The binder covered a patch of bacterial muconolactone delta-isomerase where short helical stretches and loops present leucines, prolines and a tryptophan, bordered by charged side chains.

Target sequence: MEFMVLIKNTYPADGDKDLLASLTKAESARATVLANEGVIKKIWRRPGQKSNVGIWVAADATQLHAAISSLPFFPWLETEIWPLAEHPNDPKRYGEIK

Starting nanobody (VHH): QVQLVESGGGLVQAGGTLKLSCAASGSDFSKLIMAWYRQAPGKQRELVASILSFDITDYADSVKGRFTISKDNAENTLYLRMNSLKPEDTAVYYCKAFRNVGKILFEYWGQGTQVTVSS

A model of the two together, with the target as the first chain:
Amino acid sequence: MEFMVLIKNTYPADGDKDLLASLTKAESARATVLANEGVIKKIWRRPGQKSNVGIWVAADATQLHAAISSLPFFPWLETEIWPLAEHPNDPKRYGEIK
Amino acid sequence: QVQLVESGGGLVQAGGTLKLSCAASGSDFSKLIMAWYRQAPGKQRELVASILSFDITDYADSVKGRFTISKDNAENTLYLRMNSLKPEDTAVYYCKAFRNVGKILFEYWGQGTQVTVSS
């Protein structure tokens, strides 16, 4: 299944900067592993915000939760999630015989 | 509500080894993110090593390959094993812990332990 996942990082502005640097490094490494496994399909920065939106692939909500909760920043992440279904008017499906 | 007590500091010759301990109490130790900092005379306190969720470790460039951070959850103790010590490693070493409760980030410091490396 594909999910649209919006993630906002609420790490405090006055939080420890050394911990922030370590968490950022670890987050990048974990996200790279998830991308190589096909769990993170694509991710975009939201301009002017400490948030991103992405397409995540998991078999169900439990597996999606396990993947998101494995992120080093998880205690500070706020997420919004929409499960996505196939749409008959998807341009990649345009002209398919029904 | 987390108390941290460092031990294991002392005087050591250059090239020597020390193992620092930080005993923690007052919280679920396995869930703490922990780090070692040091402060040399006249310098700012600096991060030496950190241990994150899933035992992910990170080290300052100046100590990579010489120092090892680890946690013993059964003993509620954080360790720093320091090998190949140099005079520039002379500092007070501090244990730090983070506890996240909801959106509130609590920080706790130990009292520090002195490490002196003589040439």
């Amino acid at each position: 299944m594909e999910f649209m996942v919006l993630i906002k990082n609420t790490y405090p502005a006055d939080g420890d900067k050394d911990l922030l640097a370590s968490l950022t490094k670890a987050e990048s490494a974990r996200a790279t592993v998830l991308a190589n496994e096909g769990v993170i399909k694509k991710i975009w920065r939201r301009p002017g915000q400490k948030s991103n939106v992405g397409i995540w692939v998991a078999a169900d909500a439990t597996q999606l939760h396990a993947a998101i909760s494995s992120l080093p920043f998880f205690p500070w992440l706020e997420t919004e999630i929409w499960p996505l279904a196939e749409h008959p008017n998807d341009p990649k499906r345009y002209g398919e015989i029904k | 509500q987390v108390q941290l007590v460092e031990s294991g500091g002392g005087l050591v010759q250059a090239g020597g080894t020390l193992k620092l301990s930080c005993a923690a109490s007052g919280s679920d130790f396995s869930k703490l993110i922990m780090a070692w900092y040091r402060q040399a005379p006249g310098k700012q306190r600096e991060l030496v090593a950190s241990i994150l969720s899933f035992d992910i470790t990170d080290y300052a460039d100046s100590v990579k390959g010489r120092f090892t951070i680890s946690k013993d959850n059964a003993e509620n103790t954080l360790y720093l094993r320091m090998n190949s010590l140099k005079p520039e490693d002379t500092a007070v070493y501090y244990c730090k812990a983070f506890r996240n409760v909801g959106k509130i980030l609590f920080e706790y410091w130990g009292q520090g332990t002195q490490v002196t490396v003589s040439s």

All structures were predicted, and the outcomes came from scoring their interfaces rather than from measurement. Each step mutated the reference, the best design so far. Residues belong to the binder unless marked as the target's.

## Step 1: L52→T, D58→N, K96→Y

In CDR2, L52 lay against target S22 and L23, while D58 hydrogen-bonded to target S22 and paired with target K25. In CDR3, K96 formed a salt bridge with target D16. The variant ranked far lower than the starting design and could not be placed reliably. Losing a hydrophobic contact and both charge pairs was probably too costly.

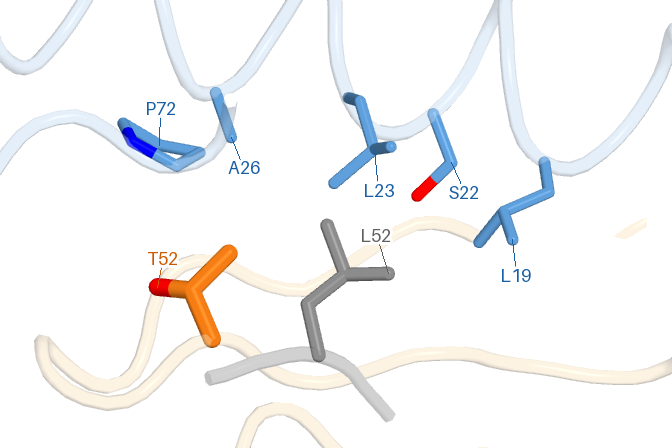
L52→T near target S22 and L23, with the old side chain gray, the new one orange and target residues blue. Dashes in these pictures mark polar contacts in a single prediction; some don't hold up in repeat predictions, and the text doesn't count them.

## Step 2: S53→L, F98→Y

S53 in CDR2 had no steady partner, and F98 in CDR3 rested on target D16 and L19. The pair scored above the reference and was carried forward. L53 reached target P75, while Y98 kept the ring's contacts and added a hydrogen bond to target D16. Either addition could explain the gain.

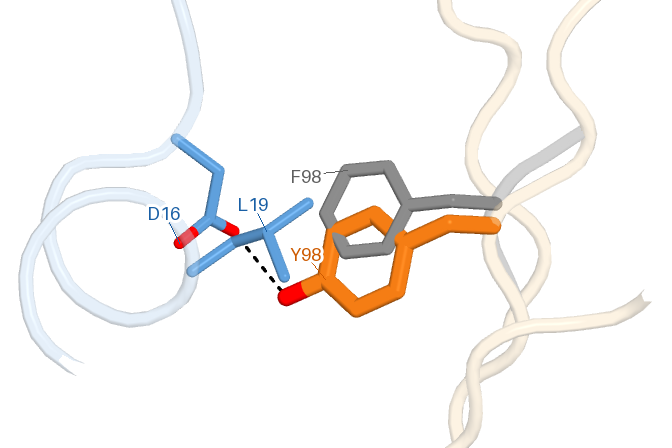
F98→Y beside target D16 and L19.

## Step 3: G102→K, E107→D

In CDR3, G102 grazed target P75, and E107 sat near the like-charged target D16. The result ranked level with the reference and was not kept. K102 found no lasting partner, and D107 presumably preserved the repulsion.

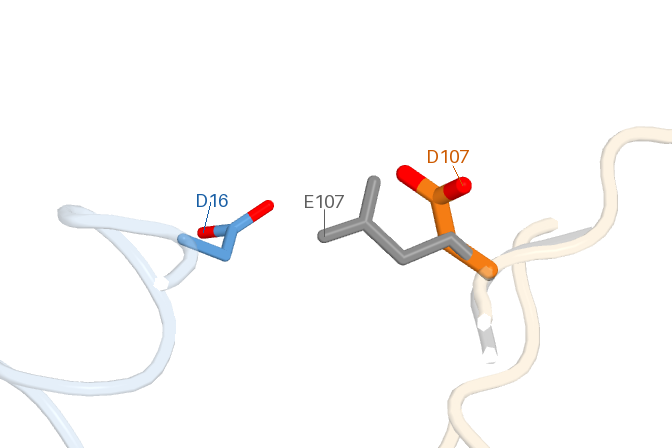
E107→D beside target D16.

## Step 4: L52→V, F54→Y, K103→T

L52 touched target S22 and L23, F54 in CDR2 met target S70, and K103 in CDR3 paired with target E78. This design was far inferior by the score. Its placement was uncertain, so shortened reach at 52 and the lost charge were only possible causes.

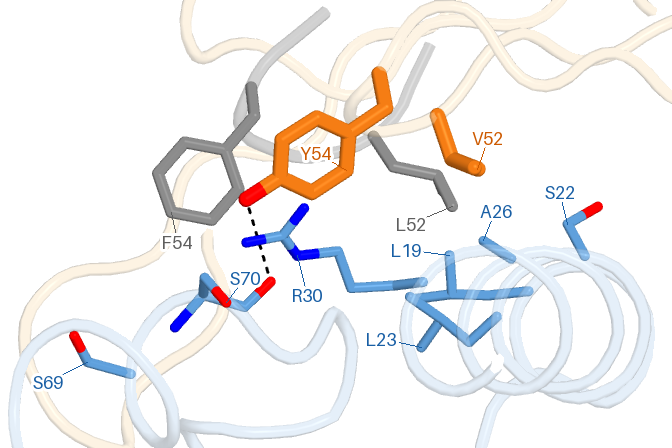
L52→V and F54→Y near target S22, L23 and S70.

## Step 5: Y98→F, N100→A

Y98 hydrogen-bonded to target D16, and N100 in CDR3 leaned on target W76. The mutant scored far below the reference. Both replacements kept their packing, but F98 lacked the hydrogen bond. That loss may have contributed, though the contacts did not explain so large a drop.

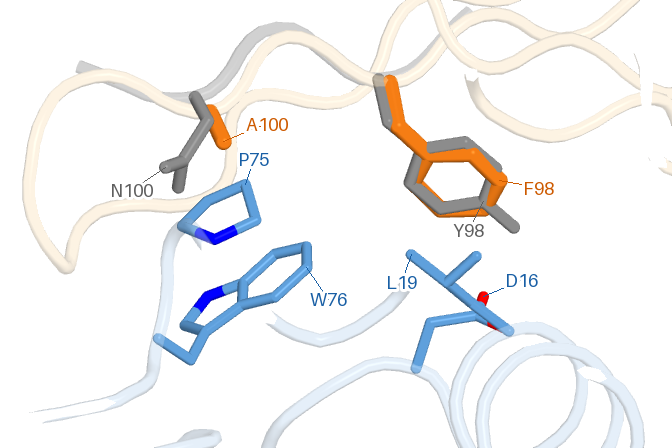
Y98→F and N100→A near target D16, L19 and W76.

## Step 6: S50→G, F54→L

In CDR2, S50 hydrogen-bonded to target S22, and F54 contacted target S70. The variant ranked higher and became the reference. G50 gave up the bond, L54 stayed against target S70, and L105 in CDR3 gained contact with target L19. Smaller side chains may have let the binder settle better.

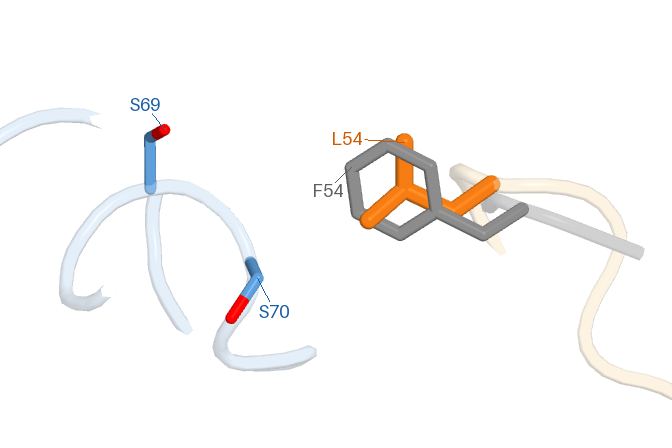
F54→L beside target S69 and S70.

## Step 7: L53→R, L54→F, Y98→L

L53 touched target P75, L54 target S70, and Y98 target D16 and L19. This combination was expected to be a weaker binder. R53 added a hydrogen bond to the backbone of target S69, but L98 lost target D16, and framework Y37 switched from target D18 to D16. The losses around these aspartates plausibly outweighed the gains.

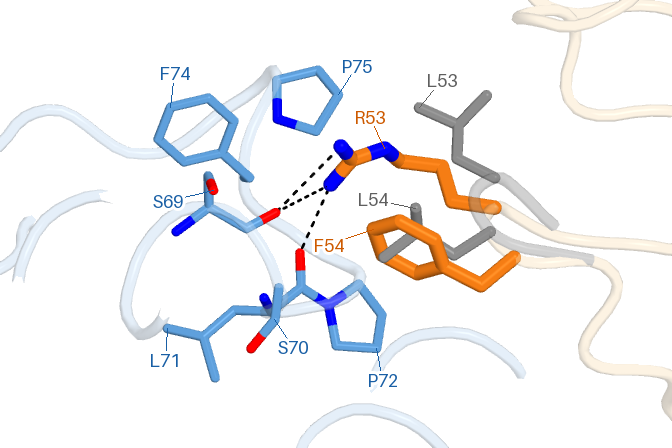
L53→R and L54→F near target S69, S70 and P75.

## Step 8: D58→Y, L105→V

D58 engaged target S22 and K25, while L105 nestled against target Y11 and L19. The design ranked far lower, with no dependable binding geometry. Removing a salt bridge while shortening a hydrophobic side chain may have weakened both regions.

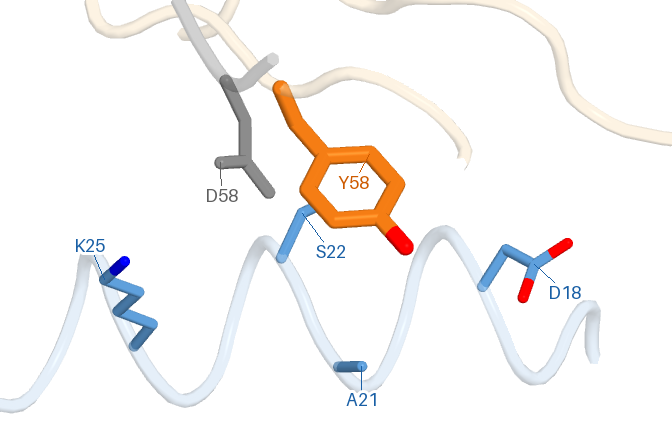
D58→Y near target S22 and K25.

## Step 9: D55→N, N100→A, G102→N

N100 touched and hydrogen-bonded to target W76, whereas D55 in CDR2 and G102 had no steady partners. Superior by the score, this variant became the reference. A100 still met target W76, and neither new asparagine made a lasting contact. K103 gained contact with target W76 and a hydrogen bond to the backbone of target L77, and L105 reached target G15, suggesting that CDR3 had settled more favorably. N100→A, also part of step 5, was thus tolerated in this setting.

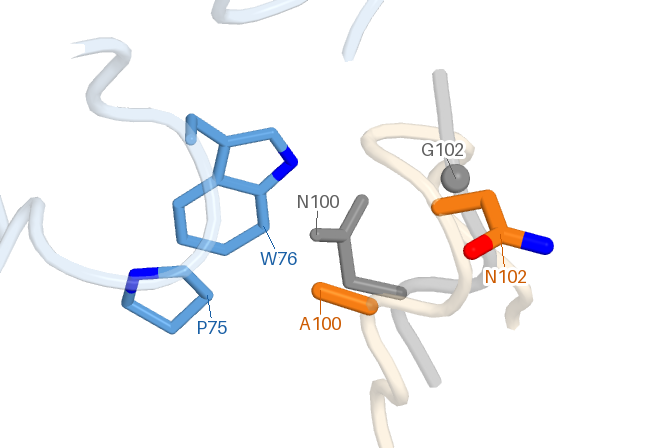
N100→A and G102→N near target P75 and W76.

## Step 10: L52→V, D58→N

L52 and D58 held one target helix through its S22, L23 and K25. The pair scored far below the reference, and no convincing complex emerged. Although both mutations were conservative, leucine's reach, aspartate's charge or both appeared important.

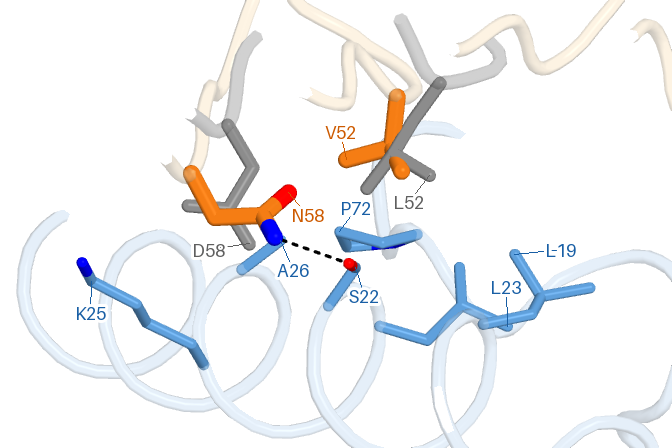
L52→V and D58→N near target S22, L23 and K25.

## Step 11: K96→N, A100→L

K96 paired with target D16, and A100 lay on target W76. A much weaker binder was predicted. L100 added contact with target P75, but the salt bridge vanished, and I33 in CDR1 left target L19 and W76. Either the missing charge or the added bulk could have shifted the interface.

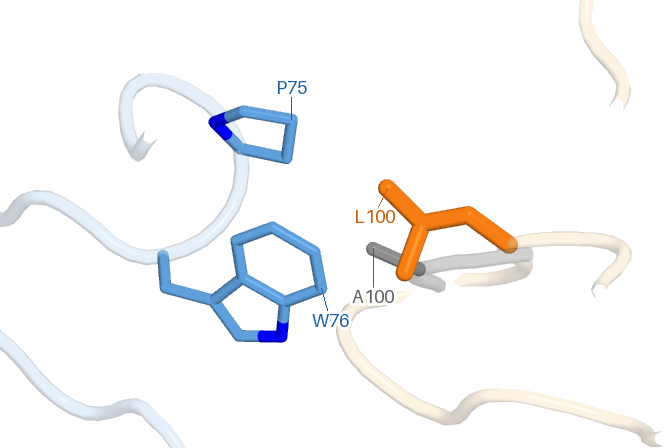
A100→L beside target P75 and W76.

## Step 12: G50→S, L54→G, D58→A

G50 had no steady partner, L54 touched target S70, and D58 bonded to target S22 and K25. The mutant ranked lower. S50 only brushed target S22, G54 and A58 lost their contacts, and L53 left target P75. Trimming CDR2 probably cost more than serine could restore.

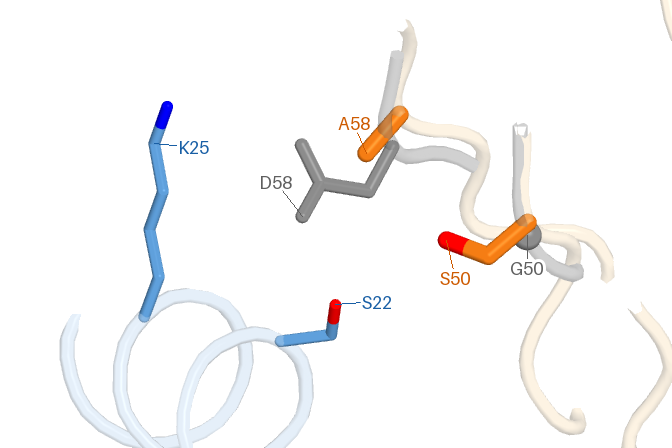
D58→A and G50→S near target S22 and K25.

## Step 13: D58→Q, Y98→V

D58 paired with target K25, while Y98 covered target D16 and L19. By the score, the variant was greatly inferior, and its position on the target was unresolved. Glutamine lacks the charge and valine the ring and hydroxyl, so either could have been responsible.

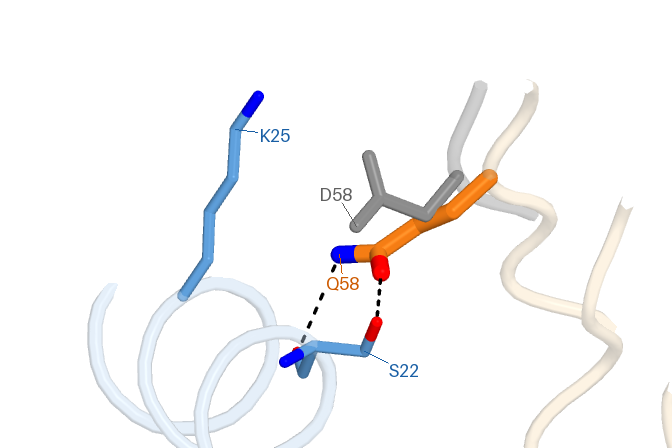
D58→Q near target S22 and K25.

## Step 14: D58→Y, A100→P

D58 bonded to target S22 and K25, and A100 touched target W76. The design scored below the reference. Y58 rested on target S22 without either polar interaction. P100 met target P75 and W76, but K103 lost its packing on target W76 and its bond to target L77. The added nonpolar contact apparently failed to compensate.

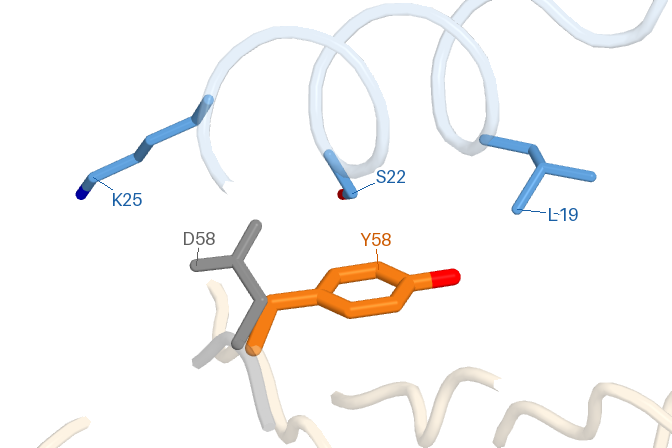
D58→Y near target L19, S22 and K25.

## Step 15: I33→K, L52→W, I56→N

I33 contacted target L19 and W76, L52 met target S22 and L23, and I56 in CDR2 skimmed target A26 and P72. This variant ranked far lower and had no trustworthy placement. A charge among hydrophobic residues or an oversized ring at 52 may have prevented a fit.

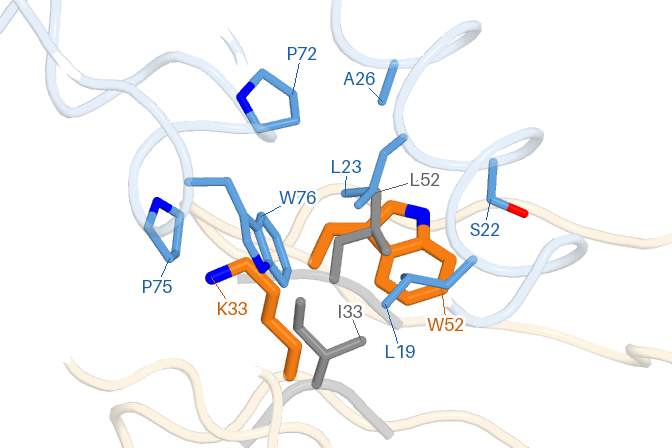
L52→W and I33→K near target L19, L23 and W76.

## Step 16: L52→N, L54→Q

L52 lay against target S22 and L23, and L54 against target S70. Binding was expected to be weaker. Q54 kept its contact, but N52 only grazed target L23, A26 and P72, a nonpolar patch that probably suited an amide poorly.

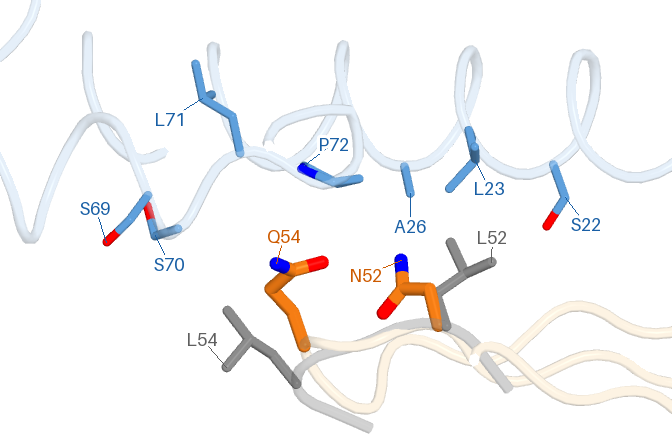
L52→N and L54→Q near target L23, A26, S70 and P72.

## What the predictions favored

The best design came from step 9 and ranked far higher than the start, with a confidently predicted interface. It carried S50→G, S53→L, F54→L, D55→N, F98→Y, N100→A and G102→N.

Final sequence: QVQLVESGGGLVQAGGTLKLSCAASGSDFSKLIMAWYRQAPGKQRELVAGILLLNITDYADSVKGRFTISKDNAENTLYLRMNSLKPEDTAVYYCKAYRAVNKILFEYWGQGTQVTVSS

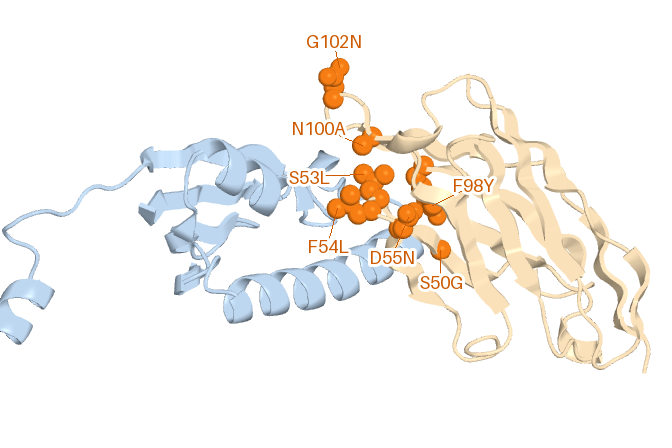
The final complex, with the target pale blue, the binder pale orange and side chains changed from the start as orange spheres.

Because mutations always came in groups, individual preferences remained inferences. The predictions favored a hydrophobic center: I33 and L105 against target L19 and W76, and leucines at 52, 53 and 54 against target L23, P75 and S70, respectively. Around it they favored complementary polar groups: aspartate at 58 for target S22 and K25, and lysine at 96 and tyrosine at 98 for target D16. Small residues sufficed at 50 and 100, with K103 reaching the target backbone at W76 and L77.

Every variant that replaced L52, D58, K96 or Y98 ranked lower. The predictions therefore argued against resizing L52 or making it polar, neutralizing the salt bridges at 58 and 96, or giving up the tyrosine at 98.